Reading the binding site of a DUF4178 protein with a minibinder

Acidic side chains are costly to bury without partners, while exposed nonpolar patches need a cover that fits. Both occur at this site on a DUF4178 domain-containing protein from Eubacteriales, where strands are bordered by loops and a short acidic helix. The binder was a helical protein of 73 residues. All structures and changes in binding described here came from a computational model, and none was measured.

Target sequence: MQKLIDSLTENKKVNIKGKDYYVKSKVLYTIEEDKSVYYFKYELSENLNMIIIPDDDLLYIGKVVNDLDWKRISENEIQYNGEIYHKTGGGHQIISKIEFGNEEEVEGKCIFEDYECLNHIISIGVLTEKNIRADLYAEIIQKEDIIF

Starting binder: NNPIMTLEEIRKLFEKYLAKLKKAKESEEIEAALRFFERLEQRAKRGVRKGKIGEDEYENLKRQMRYEVKKVQ

Here is the predicted structure of the unmutated complex.
Amino acid sequence: MQKLIDSLTENKKVNIKGKDYYVKSKVLYTIEEDKSVYYFKYELSENLNMIIIPDDDLLYIGKVVNDLDWKRISENEIQYNGEIYHKTGGGHQIISKIEFGNEEEVEGKCIFEDYECLNHIISIGVLTEKNIRADLYAEIIQKEDIIF
Amino acid sequence: NNPIMTLEEIRKLFEKYLAKLKKAKESEEIEAALRFFERLEQRAKRGVRKGKIGEDEYENLKRQMRYEVKKVQ
């Protein structure tokens, strides 16, 4: 995972599952509740987001969606498109470091909860400075899906 | 908001997805289940690093999970 993180530099062309993208930003995040938790978010061309959680060996891609029609079924479970997602994390996201990218355009402070099924992640979030709901619908991928 | 899964939460998800693996017919579904189990191992390892799971508990969980997965395959 670290080799991938170090290789994704500003304006790098990266192929993901047969389609080319360009790296626009790289931001290191942590969680206010436990600052030893960390992850990277990359914005790519075409508004594609890529998230890397090294400690979980987890890599996923998706787009922010304002109208994702998930339904809560319990404190720790949501349903979307016929699939049950289980809560695996959450907290108050804060920026630890902007490695590169436009500070005005990168994702800022948010309160979020992550839900996971076998192949997908839904991150339910509220951008606390603008009080705007921002859900991420994402596909879990592997390092081998990425050519750079 | 708790970013660290407990041992009990990990075991519960393992049992649920082991049942899904037993019913899986597509190779992609099988591979996704196997990768999900690897993520559970990493989350348990994070719990060890944070002092919430004992190292012996982690090794036992890892051994048990791998044994049960091998039996299904």
């Amino acid at each position: 995972m670290q080799k991938l993180i170090d290789s994704l530099t500003e304006n790098k062309k990266v192929n993901i599952k047969g389609k080319d993208y360009y790296v626009k930003s790289k931001v290191l995040y942590t969680i206010e509740e436990d600052k030893s938790v960390y992850y990277f978010k990359y914005e790519l061309s075409e508004n594609l987001n890529m998230i890397i959680i090294p400690d979980d060996d987890l890599l996923y891609i998706g787009k922010v969606v304002n109208d994702l029609d998930w339904k809560r079924i319990s404190e720790n479970e949501i349903q979307y498109n016929g699939e049950i997602y289980h809560k695996t994390g959450g907290g108050h996201q804060i920026i630890s470091k902007i490695e590169f990218g436009n500070e005005e355009e990168v994702e800022g402070k948010c309160i979020f909860e992550d839900y996971e099924c076998l192949n997908h992640i839904i991150s339910i979030g509220v951008l606390t400075e603008k009080n705007i709901r921002a859900d991420l619908y994402a596909e879990i991928i592997q390092k081998e899906d990425i050519i750079f | 908001n708790n970013p660290i899964m407990t041992l009990e939460e990990i075991r519960k998800l393992f049992e649920k997805y082991l049942a899904k693996l037993k019913k899986a017919k597509e190779s992609e579904e099988i591979e996704a289940a196997l990768r999900f189990f690897e993520r559970l191992e990493q989350r348990a390892k994070r719990g060890v690093r944070k002092g919430k799971i004992g190292e012996d508990e982690y090794e036992n969980l890892k051994r048990q999970m791998r044994y049960e997965v091998k039996k299904v395959q």

Each candidate was compared with the parent sequence, the best design up to that point. Edits always refer to the binder.

1. L13G removed a leucine in the first helix that lay against target H86. Predicted affinity was much lower, and the model could not place the binder reliably. Glycine offers no side chain to cover a histidine ring and tends to destabilize helices, so both packing and folding may have suffered.

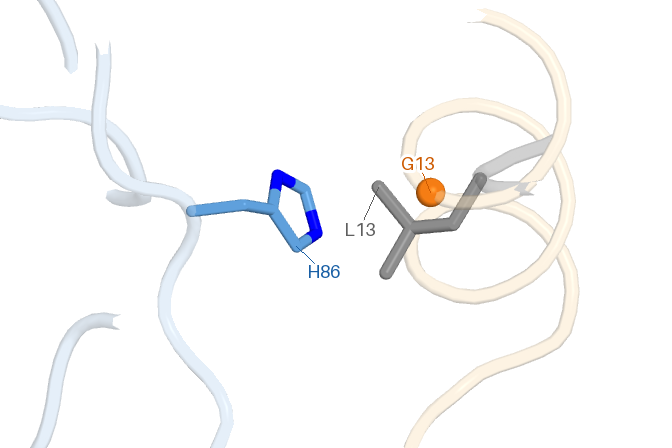
L13G near target H86, with the old side chain gray, the new one orange and target residues blue, as in all close-ups. Throughout, dashed lines are the polar contacts of just the one model drawn; the description keeps to bonds found in a majority of the models.

2. R35G replaced an arginine in the second helix that packed against target Q142 and hydrogen-bonded to it. The edit was predicted to be deleterious. The binding geometry became uncertain, plausibly through loss of that contact or a more flexible helix.

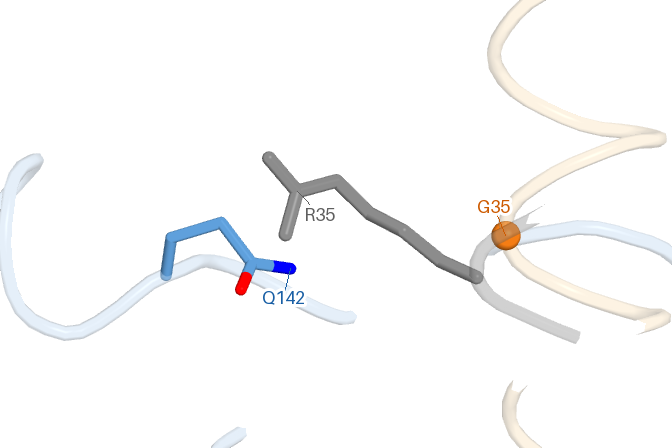
R35G near target Q142.

3. Y17S+A32Y changed a tyrosine resting on target H86 and L118 and an alanine that grazed target L118 and N119. This was a poorer predicted binder. Y32 lay against N119, but S17 only brushed L118. Lost aromatic packing may have outweighed the gain, although neither edit was tested alone.

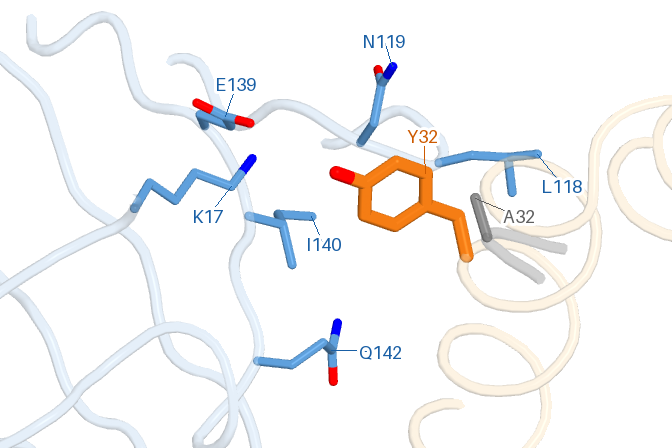
A32Y among target L118, N119, I140 and Q142.

4. R39K+R46S altered two arginines. R39 packed on target L58, formed a salt bridge with E116 and hydrogen-bonded to the L118 backbone, while R46 paired with target D56. The pair was predicted to be neutral. K39 kept the packing and salt bridge, whereas S46 made little contact. A new bridge from binder K50 to target D55 may have helped compensate.

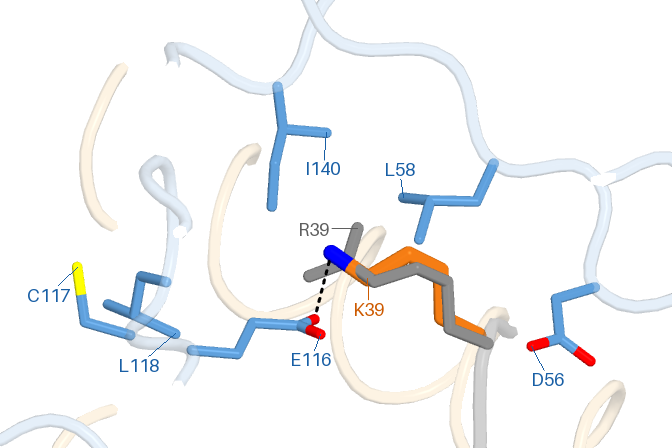
R39K beside target L58, E116 and L118.

5. K16Y replaced a lysine that bridged to target E77 and leaned on H86. Predicted affinity increased, and this became the parent sequence. Y16 kept the H86 contact without the salt bridge, and binder A33 now met target L118. An aromatic ring probably covered the histidine better than a flexible lysine did.

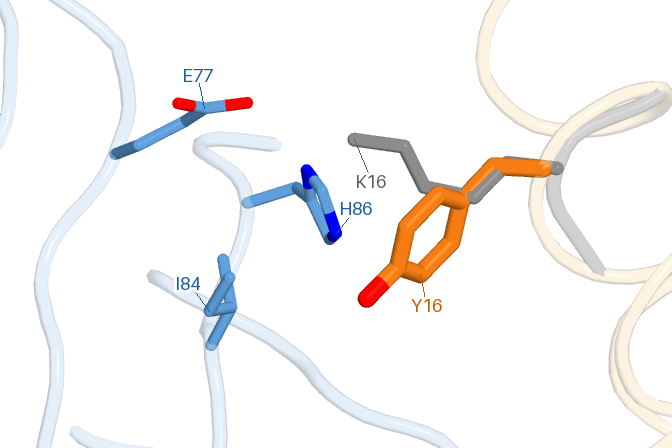
K16Y with target E77, I84 and H86.

6. P3K+R39Y changed a proline lightly touching target D34, V37, T88 and G90, along with the arginine engaging target L58 and E116. The candidate was expected to be a far weaker binder, and no dependable pose emerged. Unlike lysine, tyrosine cannot supply a positive charge to E116, though losing the rigid proline could also have mattered.

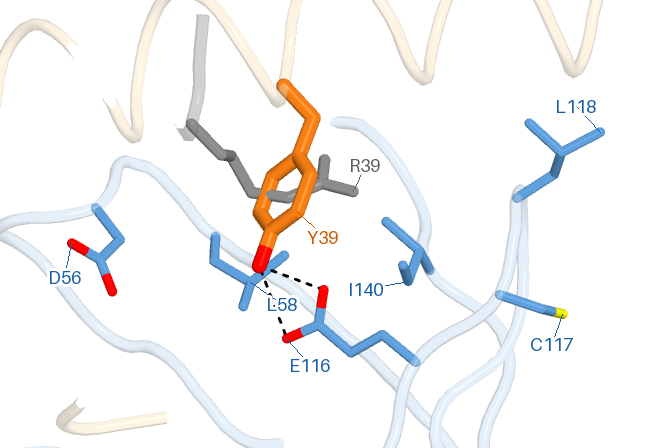
R39Y beside target L58, E116 and L118.

7. K50Y exchanged a lysine that formed a salt bridge with target D34 and a hydrogen bond with S36. Predicted affinity decreased. The tyrosine still hydrogen-bonded to S36 and also packed against it, which suggests that the missing charge pair was the cost.

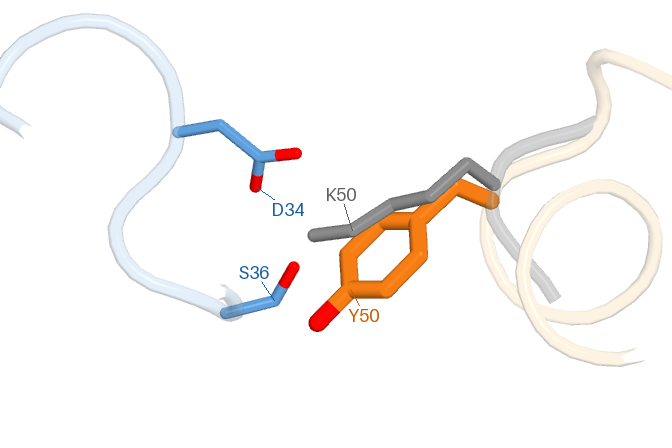
K50Y next to target D34 and S36.

8. A33V+R46K enlarged an alanine on target L118 and shortened the basic residue paired with target D56. The combination was predicted to be beneficial and was carried forward. V33 stayed on L118, while K46 retained the salt bridge and added packing on D55. Binder A32 and R39 also gained contacts with L118. A snugger fit at either site could explain the result.

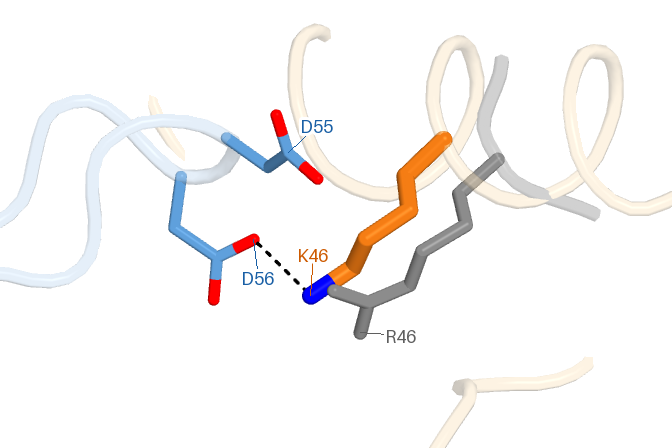
R46K beside target D55 and D56.

9. R43M removed an arginine that bridged target D56 and E116 and rested on T88. Predicted affinity was far lower. Methionine only skimmed T88 and E116, and binder Y16, A32 and R39 lost contacts too. A nonpolar chain cannot offset neighboring carboxylates, so the arginine's charge had probably anchored the arrangement.

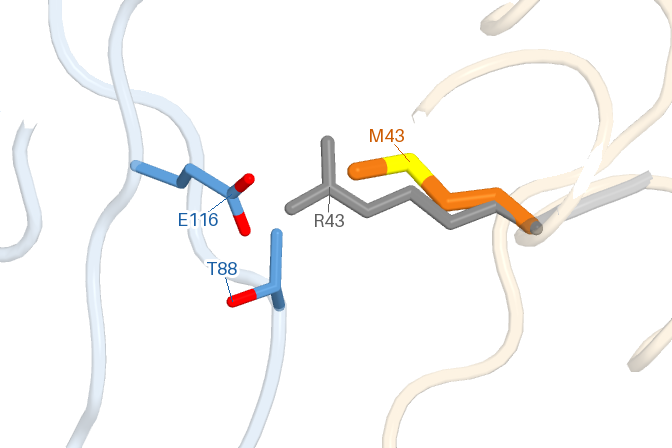
R43M near target T88 and E116, with the old binder superimposed on the new pose.

10. N2Y replaced a loop asparagine that made only glancing contact with target G89 and G90. The result was a poorer predicted binder. Y2 packed along target K87, G89 and G90, but binder Q42 left target D56. Accommodating the ring may have disturbed the fit elsewhere.

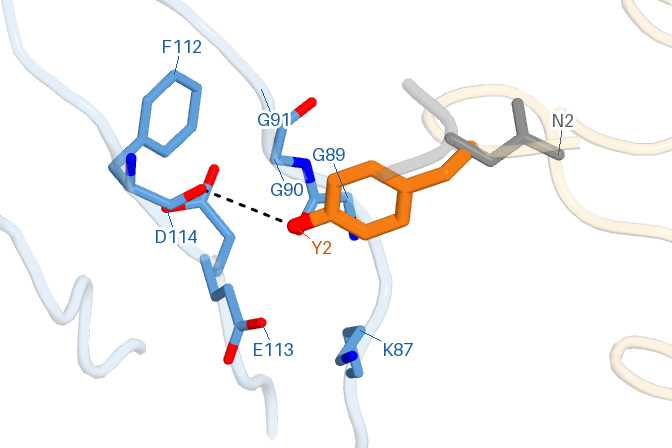
N2Y along target K87, G89 and G90.

11. L13R+R35G changed the residues lying against target H86 and Q142, respectively. Predicted affinity dropped sharply, and the model found no trustworthy placement. R35G had already been unfavorable alone, so the effect of arginine at position 13 could not be separated out.

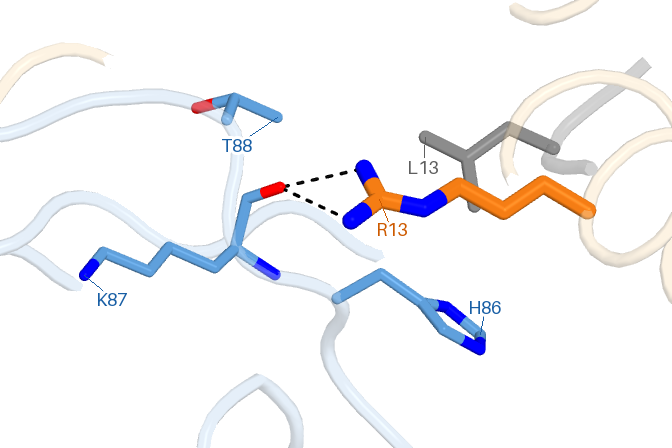
L13R near target H86, K87 and T88.

12. N1Y+A32I enlarged residues touching target G91 and L118, respectively. This candidate was expected to be a much weaker binder. Y1 reached target I31, G89 and the G90 backbone, and I32 touched L118 and N119. However, binder Y16, V33 and R39 lost their packing on target H86, L118 and L58. The added bulk may have displaced the helices.

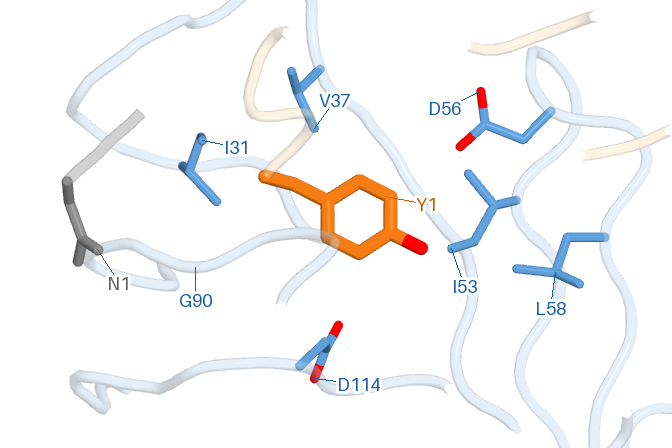
N1Y among target I31, V37 and G90, with the old binder overlaid on the new pose.

13. Y16Q+K46R replaced the ring on target H86 and the lysine engaging target D55 and D56. Predicted affinity was lower. Q16 scarcely reached H86, and R46 kept the D56 bridge without packing on D55. This was consistent with a preference for a ring at position 16, though either edit could have contributed.

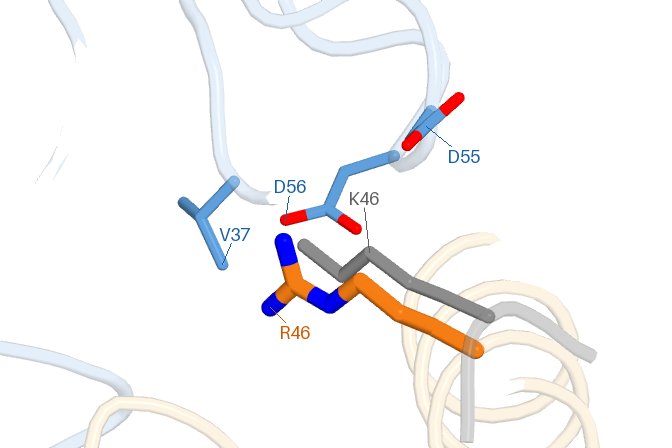
K46R beside target D55 and D56.

14. V33I+R35F changed the valine on target L118 and the arginine on target Q142. The pair was predicted to be strongly deleterious. I33 remained on L118 and F35 covered target I140 and Q142, but binder F36, R39 and Q42 lost packing on target E116, L58 and D56. Extra hydrophobic bulk may have shifted the second helix.

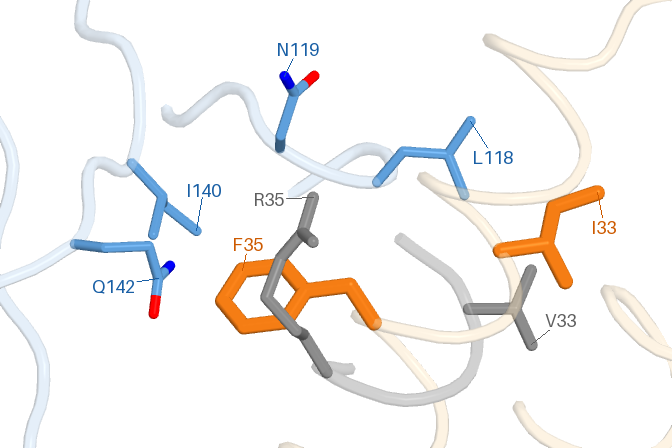
R35F and V33I near target L118, N119, I140 and Q142.

15. K12R+Q42R altered a lysine with no persistent target contact and a glutamine lying against target D56. Predicted affinity was higher, making this the new parent sequence. R12 still had no stable partner, while R42 spanned target D56 and D57. Positive charge beside these aspartates was the likelier explanation, although no salt bridge appeared and the edits were not separated.

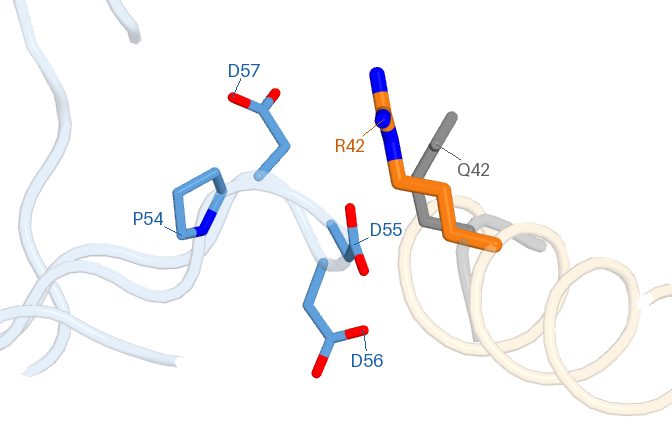
Q42R beside target D55, D56 and D57.

16. R42I+R66K changed the arginine on target D56 and D57 and a third-helix arginine without lasting target contact. A weaker binder was expected from the model's result. I42 touched D56 but not D57, and K66 stayed unengaged. As with glutamine, a shorter, uncharged side chain at position 42 probably suited this acidic patch less well.

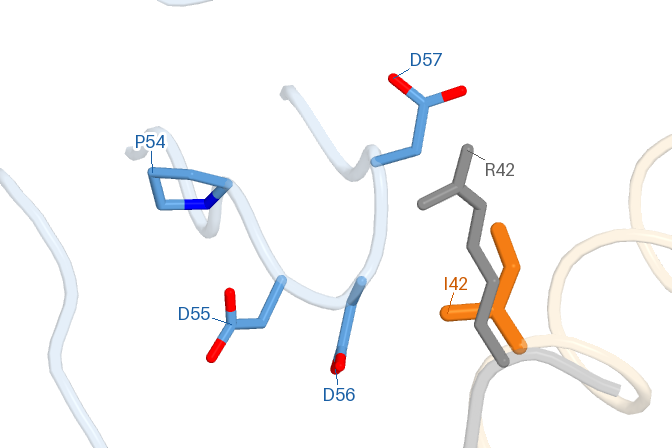
R42I beside target D55, D56 and D57.

17. N2S+S27P changed the asparagine grazing target G89 and G90 and a serine with no steady partner on the target. Predicted affinity was essentially unchanged, so the parent sequence stayed. S2 made similarly faint contact and P27 remained unengaged, suggesting that little binding depended on either side chain.

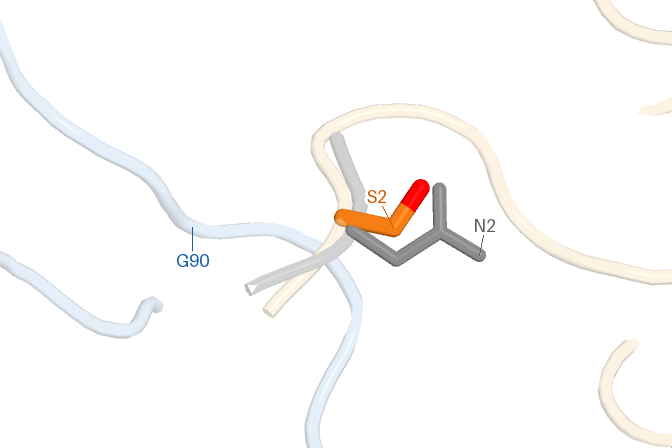
N2S near target G90.

18. N2S+I4Y paired the same serine edit with replacement of an isoleucine that brushed target D34 and V37. The combination was predicted to be neutral and was not kept. S2 formed a backbone hydrogen bond with target G90, and Y4 packed on D34 and V37, hydrogen-bonding to D34. Binder N1 and P3 lost contacts, so the loop apparently traded one grip for another.

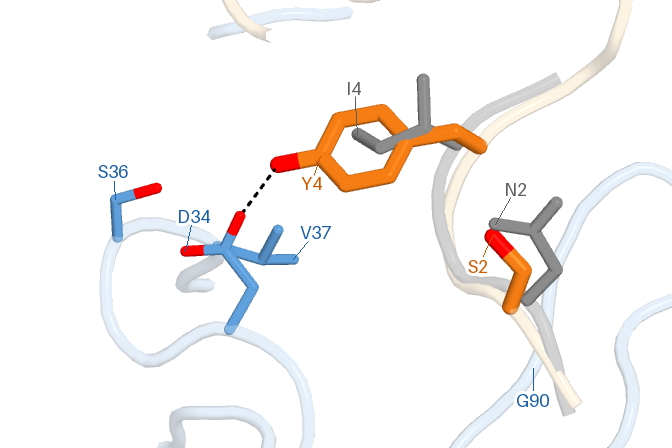
I4Y and N2S near target D34, V37 and G90.

19. Y17H+R49K changed the tyrosine on target H86 and L118 and an arginine just reaching target D55. This was a far poorer predicted binder. H17 packed on L118 and hydrogen-bonded to its backbone but left H86, while K49 had no stable contact. Like serine, histidine may have been too small to span both target residues, though it too was never tested alone.

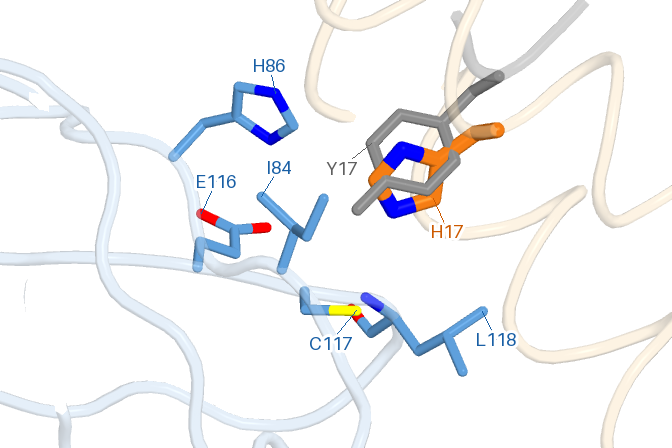
Y17H among target I84, H86 and L118.

The best design overall came from candidate 15 and carried K12R+K16Y+A33V+Q42R+R46K. Its predicted affinity was much higher than that of the starting binder, and its interface was modelled with confidence.

Final binder: NNPIMTLEEIRRLFEYYLAKLKKAKESEEIEAVLRFFERLERRAKKGVRKGKIGEDEYENLKRQMRYEVKKVQ

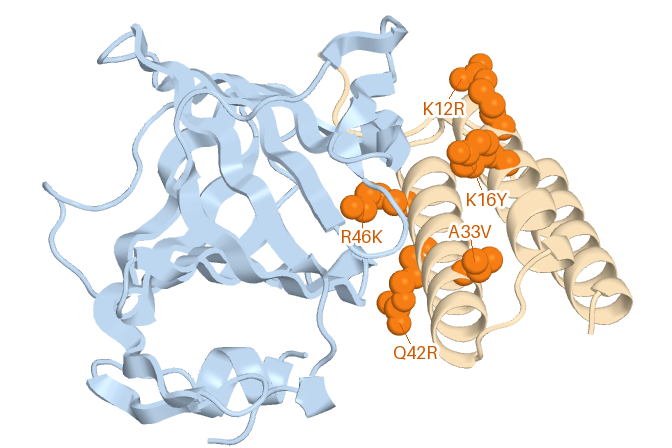
The final complex, with the target pale blue, the binder pale orange and side chains that differ from the start as orange spheres.

The predictions favored a binder that combined fitted nonpolar packing with well-placed positive charge. Target H86 and L118 were best covered by leucine at binder position 13, tyrosines at 16 and 17, and a modest side chain such as valine at 33. Binder F36 also lay on L118, but was never varied, and R35 was worth keeping against target Q142.

On the acidic side, the predictions favored arginine at binder position 43 between target D56 and E116, arginine or lysine at 39 facing E116, and lysine at 50 facing D34. Arginine at 42 and lysine at 46 accompanied predicted gains near target D55 to D57, though only in paired edits, and serine was tolerated at 46.

The model argued against glycine at helical contacts and against removing the charge at 39, 43 or 50. Designs with bulky replacements at 1, 2, 32 or 35 also fared poorly, often because new contacts seemed to come at the expense of established ones.